# Designing a nanobody against pyridoxamine 5'-phosphate oxidase

The target is a protein annotated as pyridoxamine 5'-phosphate oxidase, from the Terrabacteria group of bacteria. Its site spans helix, strand and loop, and mixes aromatic side chains with charged ones.

Target sequence: MNDPRLQTDRNVWLATVRPNGKPHLIPIWFVWHTEKFYICTEGKSVKIKNLKANPLVSISLEDGNKPVIAEGTATLIERPYPDDVAALFQQKYNWNINNVDTEGSYTVLIEIAPQKWLNWQS

Starting nanobody: QVQLVESGGGPVEAGGSLRLSCAASGRSLRNYVIAWFRQAPGKEREFLSVLNWSDGSTSIADSVKGRFTMSRDPAKITVYLQMNGLKPEDTAVYYCAAGRLPDGLGVTEDEEYLDWGQGTQVTVSS

Computed backbone of the complex, before any changes:
């Protein structure tokens, strides 16, 4: 996938499934790197509880008129986070995800490998 | 962690007003939202309002729109809930909660908030 909005969009919409089957859909910060989405989040959050029970996700960029949508599988990564990913969060958001003094509750990095892209056609 | 302390609750007559405070400490509120919830006896927690700390913008639940307003004092690191025209059905424990924008907050669901105050009781007599 080679859409420039994978670099420039500020949020993705992330869909996960609760243990009881109820959908969960939220906007969230991300970086796109090495053909994967990366999201850093709090380990106690609803999305992490969901992903521990079911790693399947759907993820979408912001513009519904020119959709970029992936279905994929999440892997949960603990600190220390890869330096190249952390540098991208710093560049995009001025956010140092490896700073345990300020970001100590951000104990999970979600890595999402796309398995299927939904194409937009005019 | 953000530490939150509610105050300003108490007894009030129907038709009266109260202003609740939620003082925040422990870290910068950069990229935070602060929300008010309430819980009446035997009921689920109800969303009332949310404030984006960076620009002070607010959203108010339809059930209290026109009676309740939310504001902040950046110097005191405090948010307020002004409650007017109080009714006996407003009797509840009122909570403030904090969330962060990197986690996609802007929703009314209490499960999305990880930092909570202890609550302050409001009792509206008829």
């Amino acid at each position: 996938m080679n859409d420039p909005r994978l670099q420039t969009d500020r949020n993705v919409w992330l869909a996960t499934v609760r243990p009881n089957g109820k959908p969960h859909l939220i906007p969230i910060w991300f970086v796109w790197h090495t053909e994967k989405f990366y999201i850093c989040t709090e380990g106690k959050s609803v999305k992490i509880k969901n992903l521990k029970a079911n790693p399947l996700v759907s993820i979408s960029l912001e513009d519904g008129n020119k959709p970029v949508i992936a279905e994929g599988t999440a892997t949960l990564i603990e600190r220390p986070y890869p330096d190249d990913v952390a540098a991208l969060f710093q560049q995009k958001y001025n956010w140092n995800i490896n700073n345990v003094d300020t970001e100590g509750s951000y104990t999970v990095l979600i890595e999402i490998a796309p398995q299927k892209w939904l194409n937009w056609q005019s | 962690q953000v530490q939150l302390v509610e105050s300003g609750g108490g007894p009030v007559e129907a038709g009266g007003s109260l202003r609740l405070s939620c003082a925040a400490s422990g870290r910068s509120l950069r990229n935070y939202v602060i929300a008010w919830f309430r819980q009446a006896p035997g009921k689920e927690r109800e969303f009332l309002s949310v404030l984006n700390w960076s620009d002070g913008s607010t959203s108010i639940a339809d059930s209290v729109k026109g009676r309740f307003t939310m504001s902040r004092d950046p110097a005191k690191i405090t948010v307020y809930l002004q409650m007017n025209g109080l009714k006996p059905e407003d009797t509840a424990v009122y909570y403030c909660a904090a969330g962060r924008l990197p986690d996609g907050l802007g929703v009314t669901e209490d499960e999305e908030y990880l930092d909570w105050g202890q609550g302050t009781q409001v009792t509206v007599s008829s």

Residues are numbered sequentially along each chain, without an antibody numbering scheme. All structures and binding outcomes here come from computation, and none has been measured. Each mutant is made from, and compared with, the parent sequence, meaning the best design up to that point.

## The charged contacts and CDR3

What happens when the nanobody takes R27Y, R30P and R100Y together?

Binding is predicted to weaken sharply, and the mutant cannot be placed reliably on the target. In the parent, R27 hydrogen-bonds to the backbone of target T102, R30 grazes target Y93 and N94, and R100 forms a salt bridge with target E103 while resting on Y106. The substitutions remove positive charge and add a backbone-restricting proline, but their effects cannot be separated.

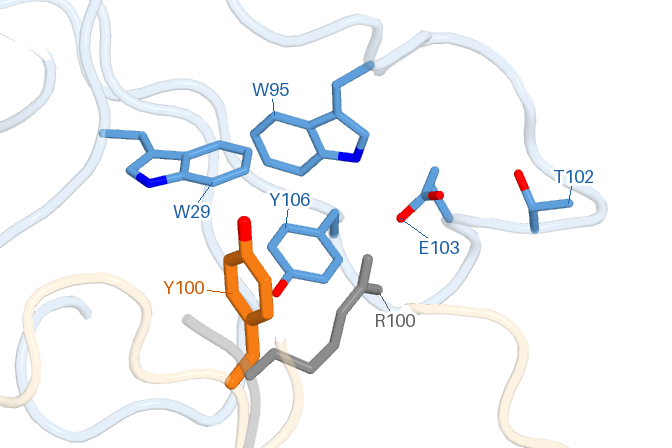
R100Y laid onto the parent's pose, with the old side chain gray, the new one orange, and target residues including E103 and Y106 blue. In every panel, a dashed line is a polar contact in that particular model; the discussion ignores those that don't recur across predictions.

What does D103G do in CDR3?

It is predicted to be very harmful, leaving no dependable pose. Nanobody D103 sits near the like-charged target E42, but it also pairs with target K47 and hydrogen-bonds to T41 and Y106. Glycine has no side chain to offer, so the aspartate probably anchors this arrangement of the loop.

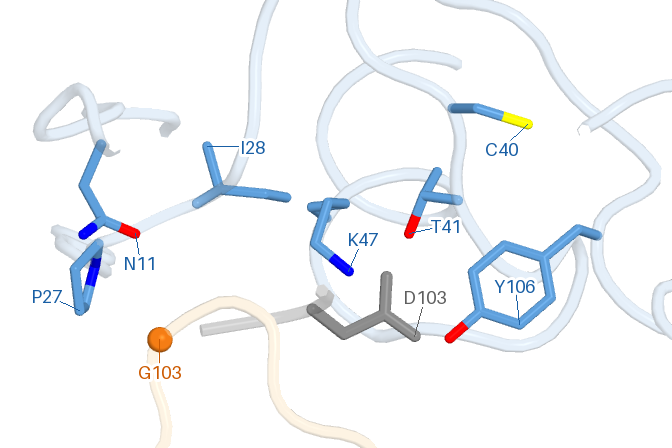
D103G laid onto the parent's pose, near target T41, K47 and Y106.

How does L114W fare, further along CDR3?

It underperforms badly in silico. Nanobody L114 lies against target E42 and K44, whose side chains offer nonpolar stems beneath their charged tips. No convincing complex emerges with tryptophan, whose broad, rigid ring may be too bulky here.

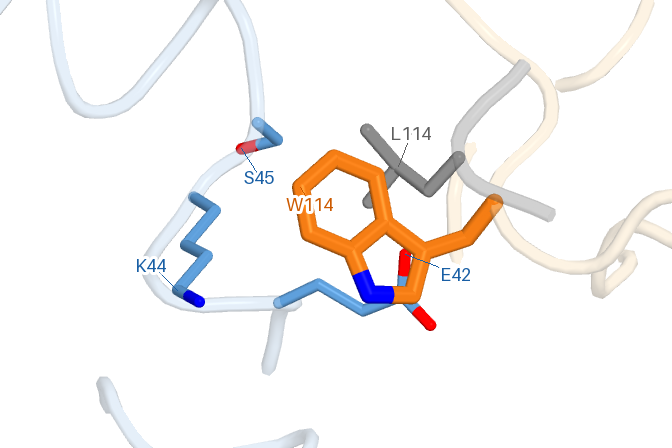
L114W beside target E42, K44 and S45.

## CDR1 and the target's tryptophans

What comes of N31F in CDR1?

It is predicted to improve binding, and this mutant becomes the parent sequence. Nanobody N31 only brushes target W29, whereas phenylalanine packs against W29 and W95. Nanobody L101 also settles onto W29. Covering these tryptophans with a nonpolar ring probably explains the gain.

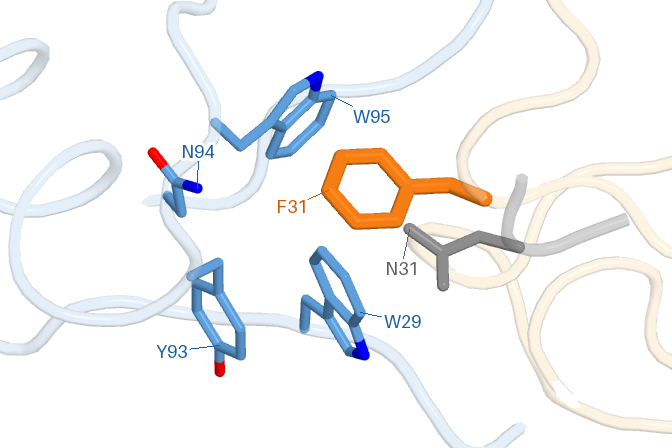
N31F beside target W29 and W95.

What if F31N is combined with V33T and V107T?

These are predicted to impair binding severely. Back as asparagine, nanobody position 31 leaves the tryptophans, and positions 33 and 107 make no lasting contact before or after. Nanobody P102 gains packing on target I28 but loses a backbone hydrogen bond to W29. L101 also leaves W29, and nanobody R30 loses a bond to the backbone of target N94. The reversion is a likely contributor, though the threonines could disturb the nanobody internally.

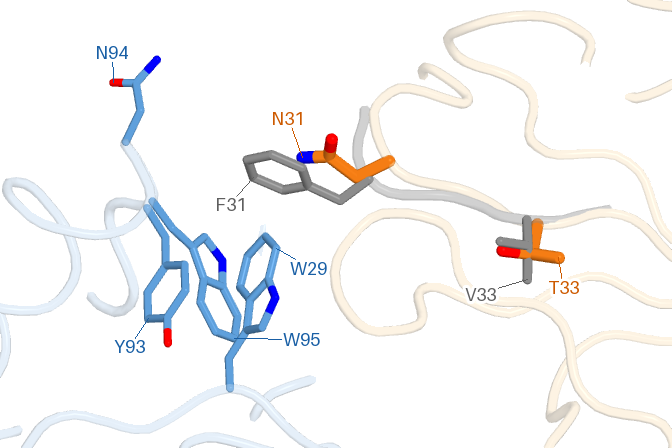
F31N and V33T, with target W29, N94 and W95.

## Positions 103 and 31 at the aromatic patch

With F31 in place, what does D103G do?

The mutant falls far behind its parent in silico and has no reliable pose. Removing the aspartate sacrifices the salt bridge to target K47, along with hydrogen bonds and packing at T41 and Y106. The CDR1 phenylalanine apparently cannot compensate.

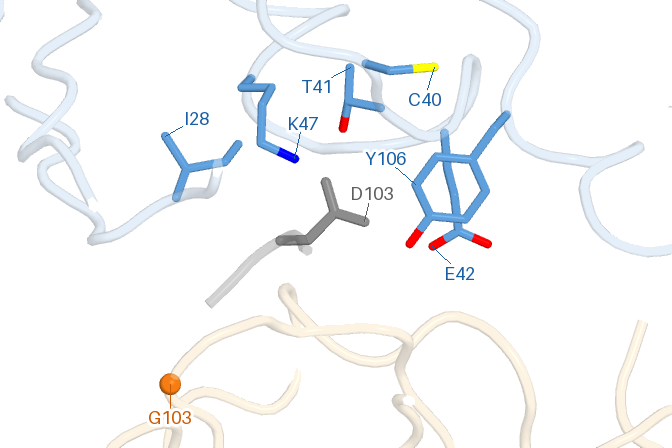
D103G laid onto the parent's pose, among target T41, E42, K47 and Y106.

What is the effect of F31Y?

It is predicted to weaken binding. The tyrosine stays on target W29 and adds a hydrogen bond to the backbone of Y93, but no longer packs on W95. Accommodating the hydroxyl may draw the ring away from a more valuable nonpolar contact.

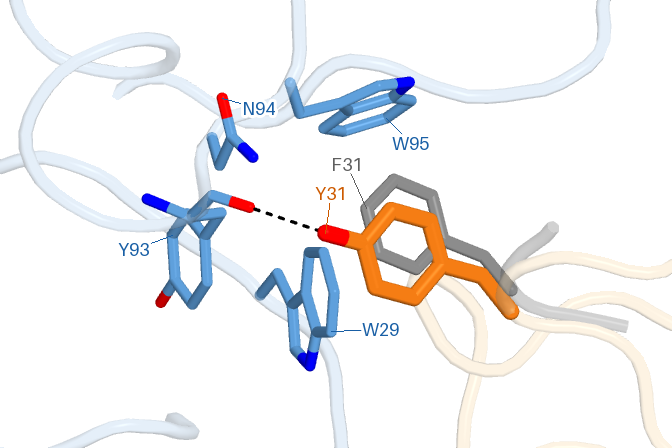
F31Y with target W29, Y93 and W95.

How does the charge reversal D103R turn out?

It is predicted to impair binding greatly, and the model finds no trustworthy placement. Arginine could in principle complement target E42. However, it is much longer than aspartate and would repel target K47, the former salt-bridge partner, which may outweigh any attraction.

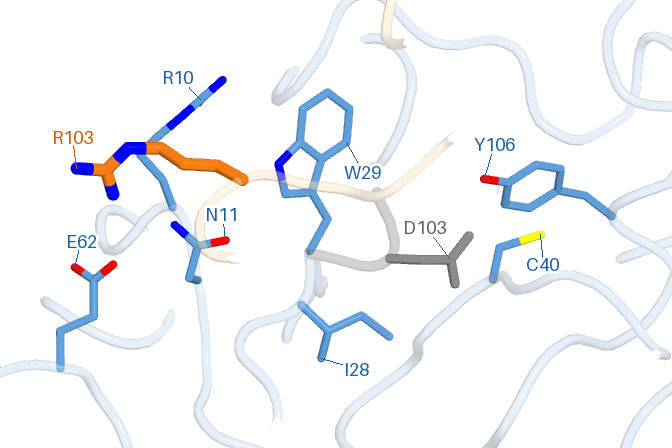
D103R laid onto the parent's pose, near target R10, W29 and Y106.

## The middle of CDR3

What follows from G99V, R100F and D103G together?

This mutant outperforms the parent in silico, and all three substitutions are carried forward. The pose shifts. Nanobody position 100 trades its salt bridge with target E103 and packing on Y106 for a phenyl ring against target W95 and T107. G103 merely skims target W29, and position 99 has no steady contact as either residue. Nanobody L101 leaves W29, while nanobody P102 and G104 lose backbone bonds to target W29 and P27, respectively.

D103G alone is predicted to be very harmful, so its effect depends on its neighbors. Aromatic packing in the shifted pose may make the polar anchor unnecessary, but no single substitution can be credited.

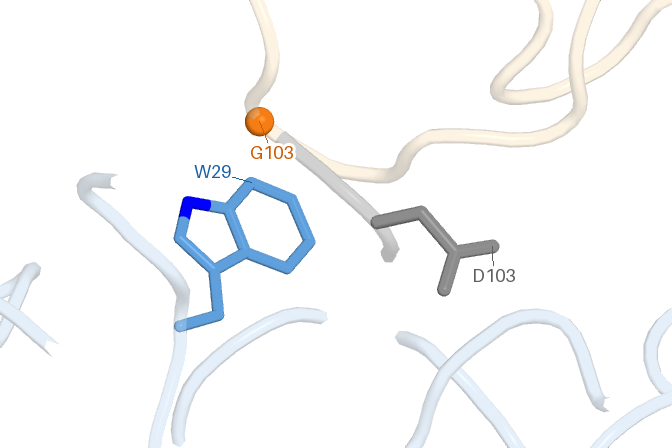
D103G near target W29, with the parent laid onto the mutant's pose.

## Position 27 and the tip of CDR3

What does R27Y do on its own?

Predicted binding is essentially unchanged, and the parent stays. Nanobody R27 hydrogen-bonds to the backbone of target T102 and leans on Y106, whereas tyrosine makes no persistent contact. The arginine's interactions therefore seem to contribute little.

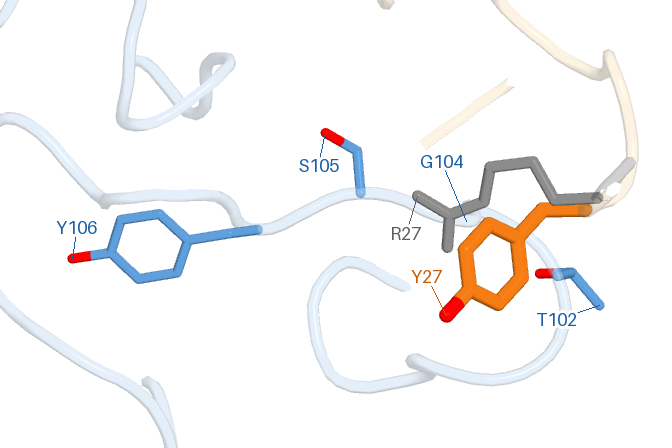
R27Y near target T102 and Y106.

What happens with G103R?

It is predicted to be harmful. Where glycine hardly meets target W29, arginine packs on target N11, P27, I28 and W29 and hydrogen-bonds to N11. The added contacts do not explain the decline. Confining a long, charged side chain, or losing glycine's backbone freedom, may cost more than they return.

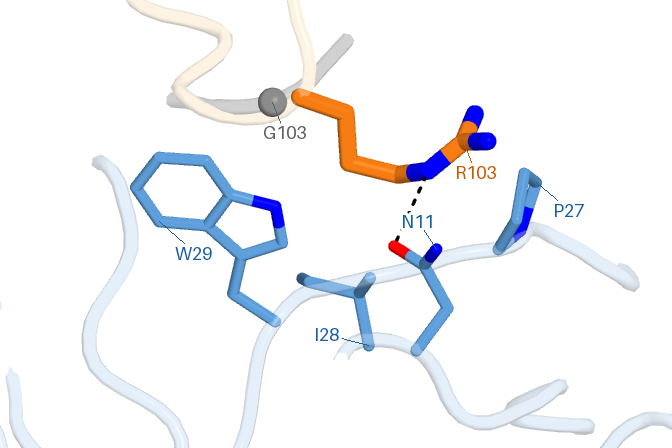
G103R among target N11, P27, I28 and W29.

## Along the length of CDR3

How do P102T, G103V and E111I behave together?

They are predicted to weaken binding drastically, with no credible pose. In the parent, nanobody P102 rests on target W29 and W95, next to the flexible G103. Nanobody E111 forms a salt bridge with target R18 and packs on V46. The branched replacements could reshape the loop tip, and isoleucine cannot pair with arginine, but the main cause is unresolved.

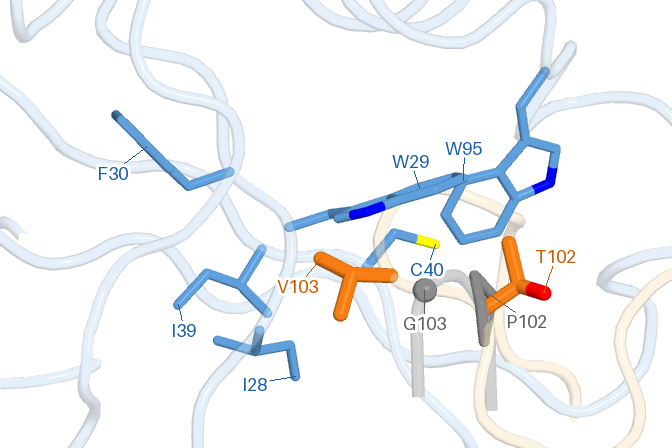
P102T and G103V laid onto the parent's pose, near target I28, W29 and W95.

What about F100I, E111Y and L114F?

This combination underperforms by a wide margin in silico, and its placement is uncertain. It removes the ring against target W95 and T107, the charge that pairs with target R18, and the leucine on target E42 and K44. All the replacements can pack, which suggests that hydrophobicity cannot stand in for the original shapes and charge.

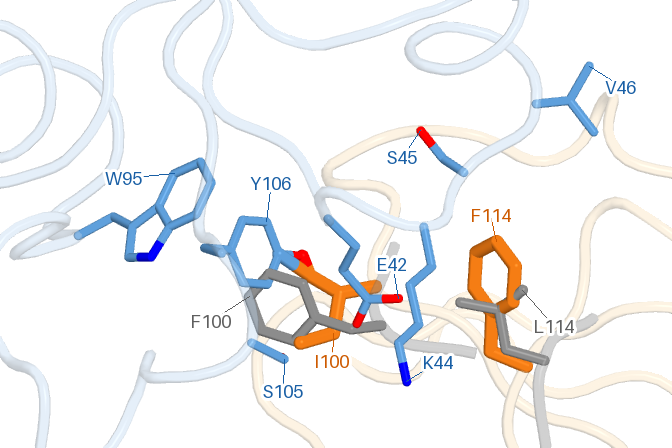
F100I and L114F, with target E42, K44 and W95.

## Where CDR1 and CDR3 meet the target

What results from F31N, F100S and L114E?

Together they are predicted to be highly damaging, and no well-defined complex forms. Small polar residues replace the phenylalanines that cover target W29 and W95, while a glutamate replaces the leucine next to the acidic target E42. Lost nonpolar packing and charge repulsion are both plausible causes.

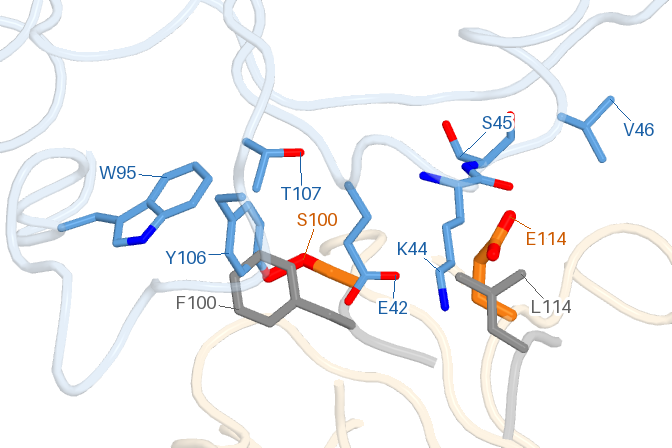
L114E and F100S, with target E42, K44, W95 and T107.

How does the nanobody respond to R27Y, R30K and G103F?

Its predicted binding drops steeply. Y27 now lies along the target's T102 to S105 stretch, hydrogen-bonding to the backbone of G104 and S105 there. K30 keeps the arginine's bond to the backbone of target N94, and F103 packs on target P27, I28 and W29. Nanobody L114 gains target S45, while F100 exchanges target T107 for E42.

These contacts give no clear reason for the loss. R27Y alone is neutral and G103R is unfavorable, so bulk at position 103 is a reasonable but unproven suspect.

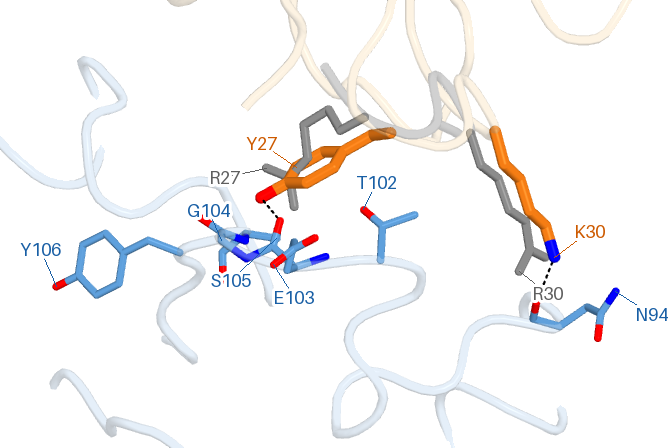
R27Y and R30K beside target N94 and the T102 to Y106 stretch.

## The CDR3 tip and its surroundings

What do L101N, G103S and L105G change?

They are predicted to be harmless but bring no gain, so they are not kept. Nanobody position 101 loses a glancing contact with target K47, and position 105 has no stable contact either way. Serine at 103 fits against target I28 and W29, suggesting room for a small side chain.

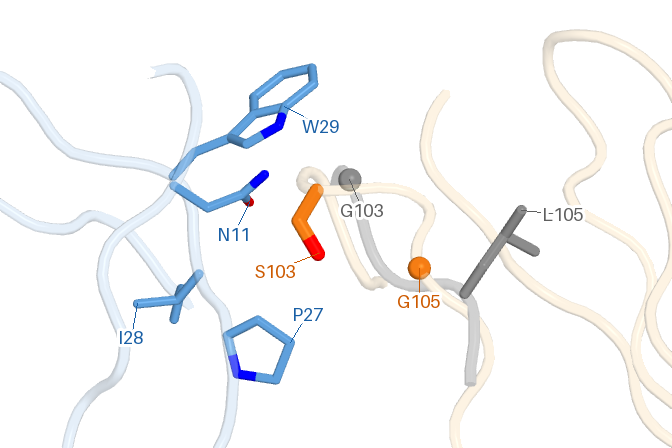
G103S and L105G, with target P27, I28 and W29.

What is the effect of R27A?

The mutant roughly matches its parent in silico and does not replace it. Alanine gives up the backbone bond to target T102 and the packing on Y106. As with tyrosine, this suggests that nanobody R27 is dispensable in this pose.

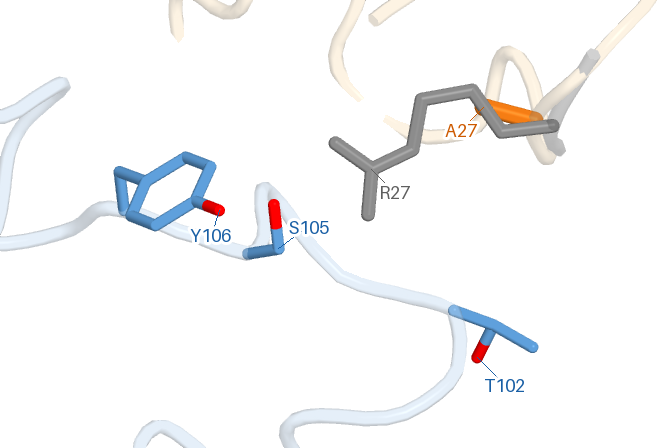
R27A near target T102, S105 and Y106.

How do F31Y, F100R and G103E fare together?

They are predicted to impair binding heavily, and the pose moves. Nanobody R100 forms a salt bridge with target E103, and the nanobody's own E103 forms one with target R10. Y31 keeps target W29, but nanobody positions 31, 100 and 102 all leave W95, and R30 loses its bond to target N94. The new charge pairs apparently cannot make up for uncovering that tryptophan.

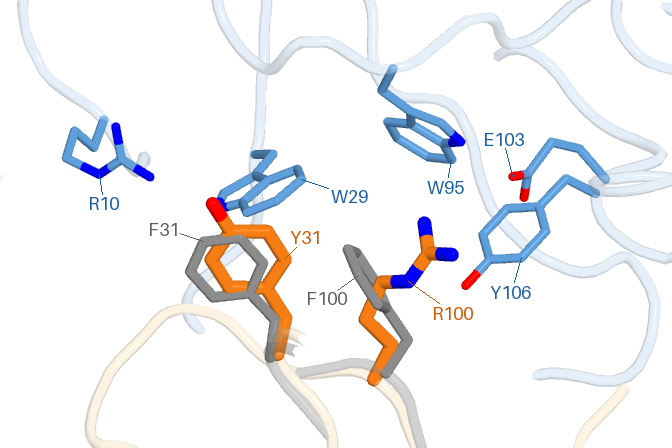
F100R and F31Y near target W29, W95 and E103, with the parent laid onto the mutant's pose.

## What this target wants from a binder

The best design carries N31F, G99V, R100F and D103G. It is predicted to bind far better than the starting nanobody, with moderate confidence in the modelled interface.

Final nanobody: QVQLVESGGGPVEAGGSLRLSCAASGRSLRFYVIAWFRQAPGKEREFLSVLNWSDGSTSIADSVKGRFTMSRDPAKITVYLQMNGLKPEDTAVYYCAAVFLPGGLGVTEDEEYLDWGQGTQVTVSS

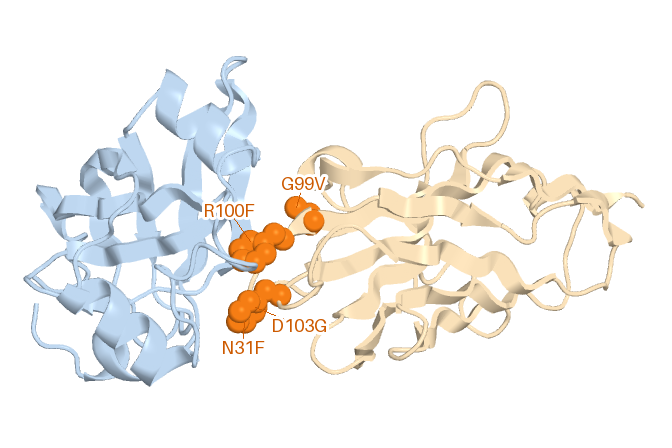
The whole final complex, with the target pale blue, the nanobody pale orange, and side chains that differ from the start as orange spheres.

The predictions favor nonpolar cover for target W29 and W95, supplied by phenylalanines at nanobody positions 31 and 100 and proline at 102. The evidence is clearest at 31, where phenylalanine beats both asparagine and tyrosine.

Around that core, they favor leucine over tryptophan at nanobody position 114, against target E42 and K44. The best design also retains E111 paired with target R18, and hydrogen bonds from E112 to target H24 and from R30 to the backbone of target N94, though none of these is tested alone. Nanobody position 27 tolerates alanine or tyrosine.

The preference at nanobody position 103 depends on the pose: aspartate reaching target K47 in the original one, and glycine or perhaps serine alongside V99 and F100. The predictions argue against large side chains there, and against trading packing on W95 for extra hydrogen bonds or salt bridges.